Notes on a nanobody against a putative DNA-binding protein from Synergistota

The surface this binder covers is mostly helical and strongly charged. Acidic and basic side chains sit close together, with leucines between them and an exposed tryptophan in a nearby loop. The target is a putative DNA-binding protein from Synergistota, possibly one domain of it, and the binder is a nanobody. Every structure and every verdict below is computed; nobody has measured binding here.

Target: MASHETLESRVRRGRLYDLYRMVLTEKQRQAYELHDLEDWSLSEVARTLEVSRQGAHDLVLRARERLDTLEGQLGVEGRERARRVRHGAMRGLLESFRSSLPEAFAAEMDRLLGEEDEDSEEGSGESGTARPFEMDLKEDRHV
Starting nanobody: QVQLQESGGGLVQAGGSLRLSCAASGNISSIYAIGWYRQAPGKEREFVAAIFRLGGTVYADSVKGRFTISRDNAKNTVYLQMNSLKPEDTAVYYCASRGQSYWGQGTQVTVSS

Predicted starting complex, target first:
């Protein structure tokens, strides 16, 4: 039966995956993408990847565990979310008090908040993933 | 919202080739996997091939070695190259992202014996 998954939960799973997929094997990545991100059944994943249904289930479970473990250790997704929340709050305050603020202060805040908007867009839609570096293994290379 | 549009179907003799295209209206690299499916008259829709955002590919057994899926991010398009076509490949072919519920309208492929 389909989970009680929300759009927010699916988006979060995609974010965790994009951040940490380099720690997964190719089969774990494929199973996770098909099942958790593309909503394929375990039977369909198993048939397509030529593994048993339990094998497909194990691939997905291990992928989830590895992603969760790394997020527990590094907290990158959580920090990015907190940054987005804080940025939104700051923008809200600026807009609420704009007419009471010195024009130069508001303009500088607009500039600084505009910088964060560019950084934030990189993490949300992966639109125009400008570089293949999301696939790169830079973090693996320092071993 | 991303929309998917198939093209390239047609009538071909057995042993021939066709290339199907799946053009996306939005950024195709935001989709984790795009698949091709087919449905013959009176049959259920079946999986044909998929390509992952990161480049990996998977195929149904019935098409391995004959079909190749590929992606061109600059053209925002996924392709299905179909070689050594058989009458059993006759179907309406669809491209889709199931996770985002994006499905194309379908393109007819007919392979004559």
């Amino acid at each position: 039966m389909a989970s009680h998954e929300t759009l927010e939960s699916r988006v979060r799973r995609g974010r965790l995956y994009d951040l940490y997929r380099m720690v997964l094997t190719e089969k774990q990545r494929q199973a996770y993408e098909l099942h958790d991100l593309e909503d394929w059944s375990l039977s369909e994943v198993a048939r397509t990847l030529e593994v048993s249904r339990q094998g497909a289930h194990d691939l997905v479970l291990r992928a989830r565990e590895r992603l969760d473990t790394l997020e527990g250790q590094l907290g990158v997704e959580g920090r990015e979310r907190a940054r987005r929340v804080r940025h939104g709050a700051m923008r809200g305050l600026l807009e609420s008090f704009r007419s009471s603020l010195p024009e130069a202060f508001a303009a500088e805040m607009d500039r600084l908040l505009g910088e964060e908007d560019e950084d934030s867009e990189e993490g949300s839609g992966e639109s125009g993933t400008a570089r293949p570096f999301e696939m790169d293994l830079k973090e693996d290379r320092h071993v | 919202q991303v929309q998917l549009q198939e093209s390239g179907g047609g009538l071909v003799q057995a042993g021939g080739s066709l290339r199907l295209s799946c053009a996306a209206s939005g950024n195709i690299s935001s989709i984790y996997a795009i698949g091709w499916y087919r449905q013959a008259p009176g049959k259920e829709r079946e999986f044909v091939a998929a390509i992952f955002r990161l480049g990996g590919t998977v195929y149904a057994d019935s098409v391995k070695g004959r079909f190749t899926i590929s992606r061109d991010n600059a053209k925002n398009t996924v392709y299905l190259q179909m070689n050594s076509l058989k009458p059993e490949d006759t179907a309406v072919y669809y491209c889709a992202s199931r996770g985002q519920s994006y499905w194309g309208q379908g393109t007819q492929v007919t392979v004559s014996s």

Binder numbering simply counts along the chain shown, not by an antibody scheme. In the starting design, binder Arg98 in CDR3 forms a salt bridge with target Glu44, packs on target Trp40 and makes a backbone H-bond to target Glu38. In CDR2, binder Phe52 packs on target Gln30, Glu33 and Leu34, and binder Arg53 pairs with target Asp18. Each design below is compared with the best design so far.

1. The first design carries R98S, in CDR3. It is expected to be a weaker binder than the starting design, which stays the best so far. Arg98 held Glu44 and Trp40 of the target. The model finds no reliable placement for the variant, but serine is short and uncharged, so it probably cannot replace that salt bridge.

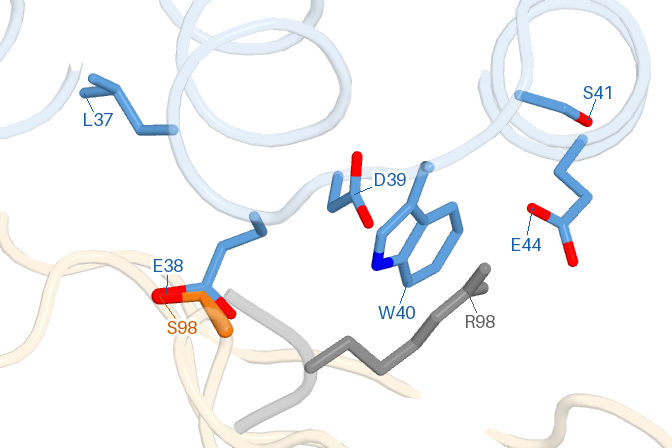
R98S laid onto the earlier design's pose, with the old side chain gray, the new one orange and target residues including Glu38, Trp40 and Glu44 blue. Dashes in these pictures mark polar contacts in a single prediction; the text follows the consensus of the predictions, so the two can differ.

2. The next design combines A33G + Y59F + S97T + G99N. Predicted affinity is lower, and the starting design remains the reference. Binder Ala33, Ser97 and Gly99 all met target Glu38, while Tyr59 had no steady contact. With no dependable pose for the variant, the loss can't be pinned on any one substitution.

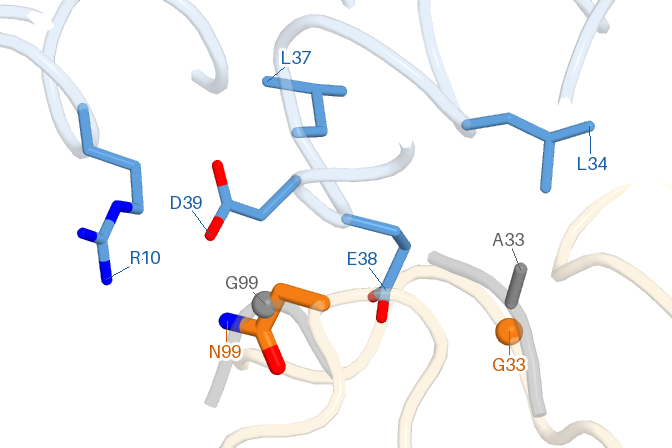
G99N and A33G laid onto the earlier design's pose, near target Arg10, Leu37 and Glu38.

3. Position 98 changes again, this time as R98Y. The substitution is computed to be unfavorable, so it is not kept. Tyrosine could in principle stack on the target's Trp40, but it has no positive charge for Glu44, which may be why it falls short. The modelled pose is too uncertain to check.

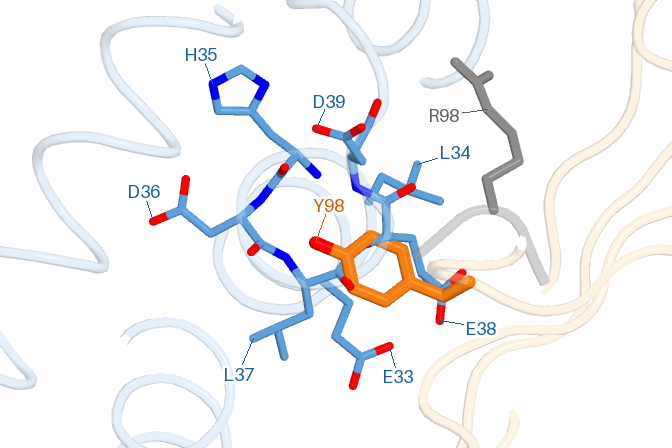
R98Y laid onto the earlier design's pose, near target Leu34, Glu38 and Trp40.

4. In CDR2, L54E is predicted to stabilize the complex, and it becomes the best design so far. Leu54 only packed on target Arg21. Glu54 forms salt bridges with target Arg21 and Arg29, though it also sits near target Glu33, a like charge. The likely reason is that an acid suits a spot flanked by two arginines.

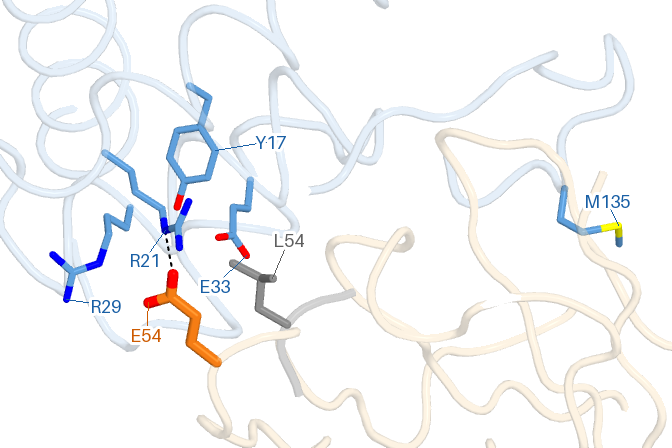
L54E, near target Arg21, Arg29 and Glu33.

5. S30Y + V58L + R98F + S101V go in together. This design is expected to be a much weaker binder, and L54E stays in front. Ser30 and Ser101 had no steady target contact, and Val58 packed on target Thr48. Phenylalanine at 98 cannot make the salt bridge to Glu44, which probably contributes, but the set doesn't separate the four effects and its pose is unreliable.

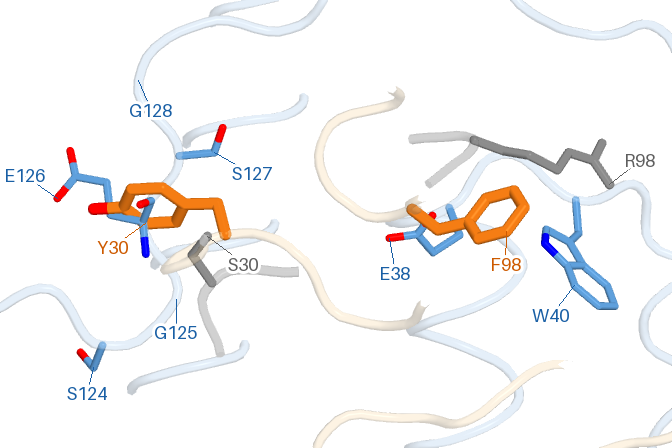
R98F and S30Y laid onto the earlier design's pose, near target Glu38, Trp40 and Ser127.

6. Here R53Q + S101D are made together. Predicted affinity increases, and both are carried forward. Arg53 paired with target Asp18 but lay close to target Arg21; Gln53 instead makes a backbone H-bond to target Glu33. Relief from the like charge of Arg21 is a plausible reason. Asp101 touches nothing steadily, and binder Ala33 loses its contacts with Glu38, so the gain is only partly explained.

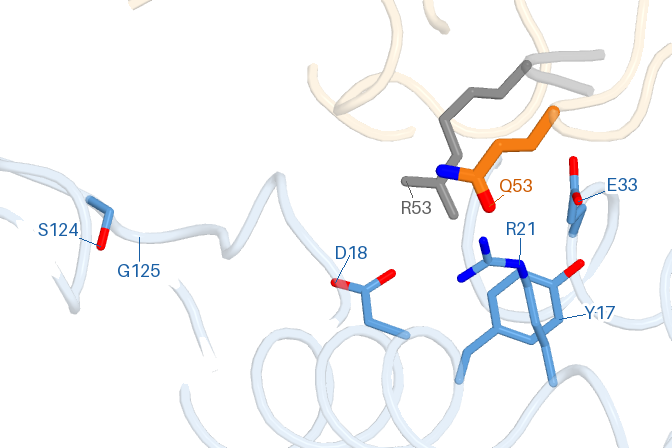
R53Q, near target Asp18, Arg21 and Glu33.

7. V58F, at the end of CDR2, is predicted to destabilize the complex badly, and the best design so far is unchanged. Val58 packed on target Thr48; Phe58 covers Thr48 and Leu49 as well. Yet the pose shifts and binder Glu54 loses its salt bridge with Arg21. Perhaps the larger ring doesn't fit here without disturbing its neighbors.

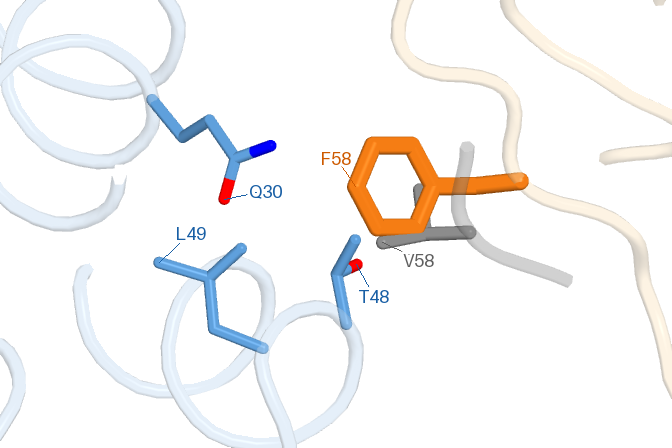
V58F, near target Gln30, Thr48 and Leu49.

8. F52I is tested alone, and predicted affinity is lower, so Phe52 stays. The phenylalanine packed on target Gln30, Glu33 and Leu34, while Ile52 reaches only Leu34. The pose also moves, and binder Gln53 loses its backbone H-bond to Glu33. The smaller side chain probably leaves this patch less well covered.

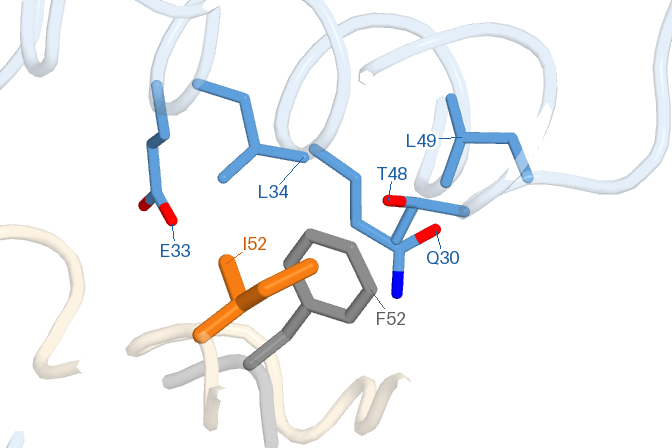
F52I, near target Gln30, Glu33 and Leu34.

9. R98K keeps the positive charge at position 98, yet it is expected to be a far weaker binder and is dropped. Arg98 offered a salt bridge to target Glu44, packing on Trp40, and a side-chain H-bond to the backbone of Asp39. The lysine's pose is not trustworthy, but charge alone appears not to be enough here.

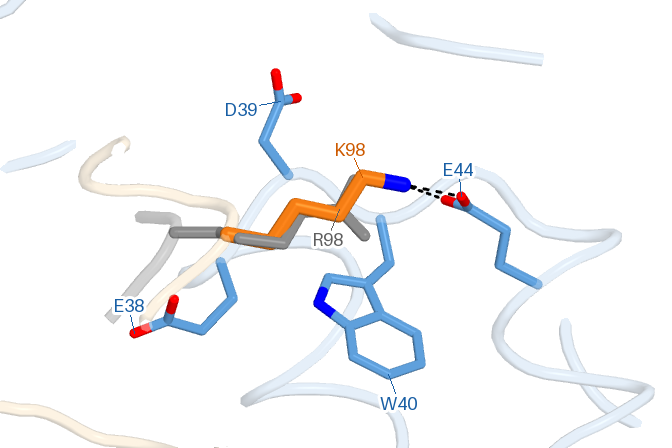
R98K, near target Glu38, Asp39, Trp40 and Glu44.

10. V58S is computed to be strongly unfavorable, and Val58 is retained. Ser58 still packs on target Thr48 and adds a side-chain H-bond to its backbone. Elsewhere the pose shifts: binder Phe52 no longer packs on Glu33, and Gln53 loses its backbone H-bond there. One local H-bond evidently doesn't make up for this, perhaps because serine is smaller and more polar than valine.

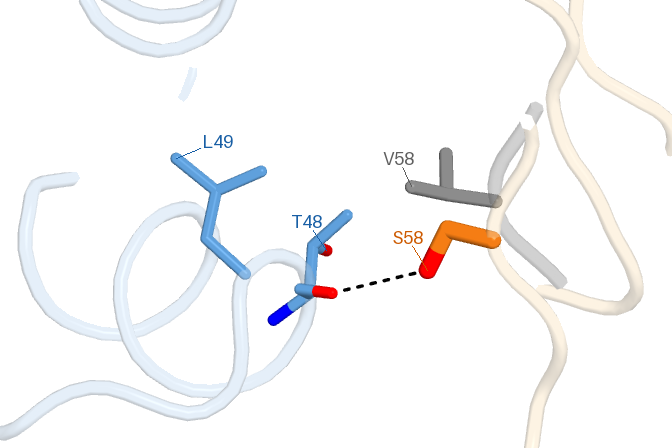
V58S, near target Thr48 and Leu49.

11. This design joins Q53R + E54G + V58N + R98D. Predicted affinity decreases sharply, and none of the four is kept. E54G removes the acid that faced target Arg21, and R98D puts a negative charge where Arg98 met target Glu44. Repulsion there is a reasonable suspicion, but the pose is unsettled and the shares can't be divided.

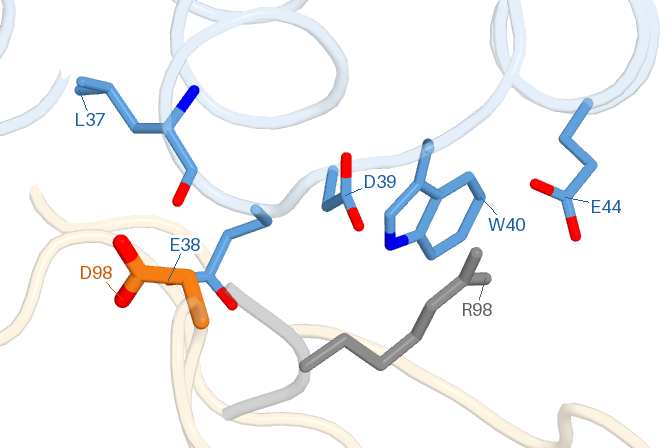
R98D laid onto the earlier design's pose, near target Glu38, Trp40 and Glu44.

12. A50I + F52I + Q53Y + V58F rebuild much of CDR2 at once. The design is expected to be a stronger binder and becomes the best so far. Ile50 packs on target Leu34, Glu38 and Trp40, where Ala50 had no steady contact. Ile52 keeps Gln30 and Glu33, Tyr53 packs on Tyr17, Arg21 and Arg131, and Phe58 covers Gln30, Thr48 and Leu49. Glu54 loses its salt bridge with Arg21. The broader nonpolar and aromatic contact probably helps, as a group: F52I and V58F each did poorly alone in the earlier background.

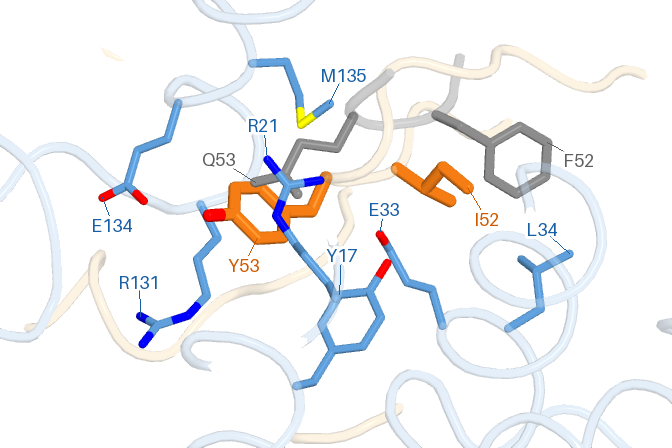
Q53Y and F52I, near target Tyr17, Arg21, Glu33 and Arg131.

13. S29E + I50L form the next pair, and they are predicted to destabilize the complex severely, so neither is kept. Ser29 made a backbone H-bond to target Arg131; Glu29 packs on Ala130 and Arg131 instead. Leu50 keeps Trp40 but loses Leu34 and Glu38. The salt bridge between binder Lys64 and target Glu50 goes too. Leucine's different shape may fit the pocket less well, but the pair is not separated.

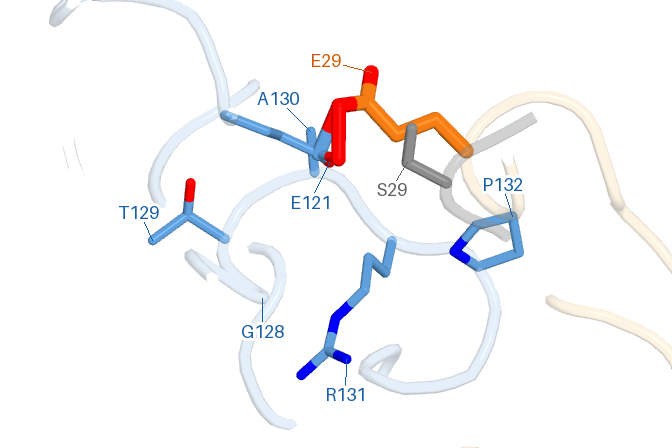
S29E, near target Ala130 and Arg131.

14. I34V + Y53R + E54D + F58N are tried together. Predicted affinity is far lower, and the best design so far stands. Val34 loses target Phe133, and Asn58 has almost no contact left. Arg53 gains a salt bridge with target Asp18 but gives up Tyr53's packing, while Asp54 pairs with Arg21 rather than Arg29. New salt bridges seem not to repay the lost nonpolar contact, though the blame is shared.

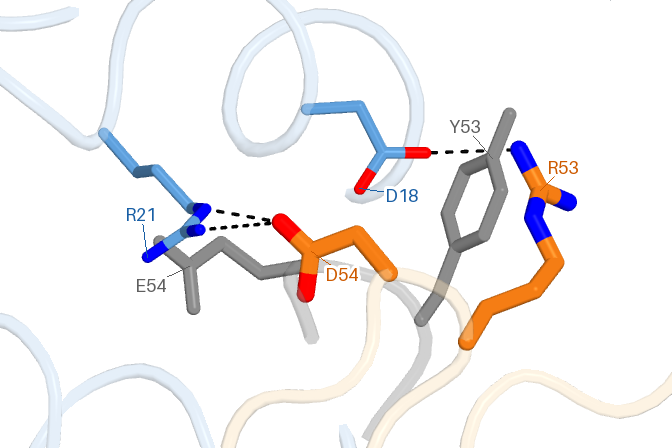
E54D and Y53R, with the old binder laid onto the new pose, near target Asp18 and Arg21.

15. A33G now appears by itself, and its predicted affinity is essentially unchanged, so it is not adopted. Ala33 packed on target Glu38; Gly33 makes a backbone H-bond to the same residue. Binder Ile50 and Arg98 lose packing on Glu38, while binder Tyr32 gains contact with Tyr17. Gains and losses seem to cancel.

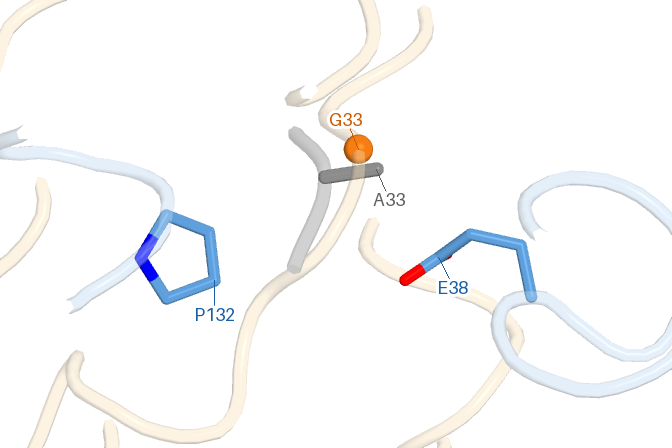
A33G, near target Glu38 and Pro132.

16. Y53E + G99S close the series. This design is expected to be a much weaker binder, and the earlier best holds. Glu53 keeps the backbone H-bond to target Glu33 but loses the packing on Tyr17, Arg21 and Arg131, probably because it has no aromatic ring. Ser99 still contacts Arg10 and Glu38, so its own effect remains unclear.

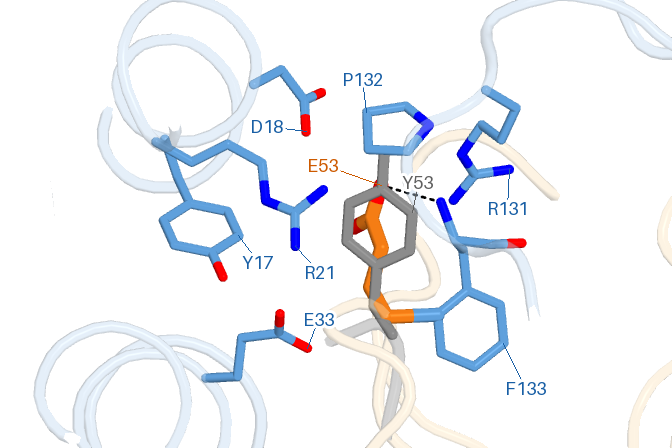
Y53E, near target Tyr17, Arg21, Glu33 and Arg131.

The best design overall is therefore the one from paragraph 12. Relative to the start it carries A50I + F52I + R53Y + L54E + V58F + S101D, and it is predicted to bind far more strongly.

Final nanobody: QVQLQESGGGLVQAGGSLRLSCAASGNISSIYAIGWYRQAPGKEREFVAIIIYEGGTFYADSVKGRFTISRDNAKNTVYLQMNSLKPEDTAVYYCASRGQDYWGQGTQVTVSS

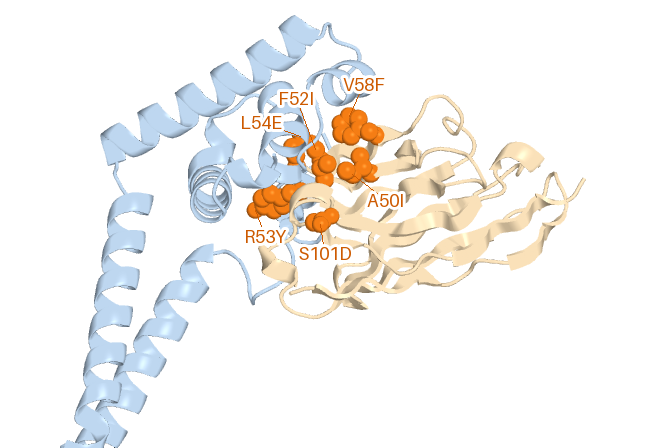
The whole final complex, target pale blue and binder pale orange, with the side chains that differ from the start as orange spheres.

What does this target want from a binder? At position 98, the predictions favor arginine: it pairs with target Glu44, packs on Trp40 and reaches the backbone of Asp39. Serine, tyrosine and lysine each did worse alone, and phenylalanine and aspartate did worse in company. At 54 they favor glutamate, facing target Arg21 and Arg29; glycine and aspartate appeared only in losing combinations.

The rest of CDR2 works as a unit. The predictions favor isoleucine at 50 and 52, tyrosine at 53 and phenylalanine at 58, covering target Leu34, Gln30, Arg21 and Leu49 among others. Because F52I and V58F failed singly, they are best moved together with their neighbors. Avoid trading Tyr53 for a charged side chain, or Phe58 for a small polar one, though those warnings rest on combined substitutions. Position 33 tolerates alanine or glycine. Changes at Gly99 came only in losing sets, so leaving it alone is the cautious choice.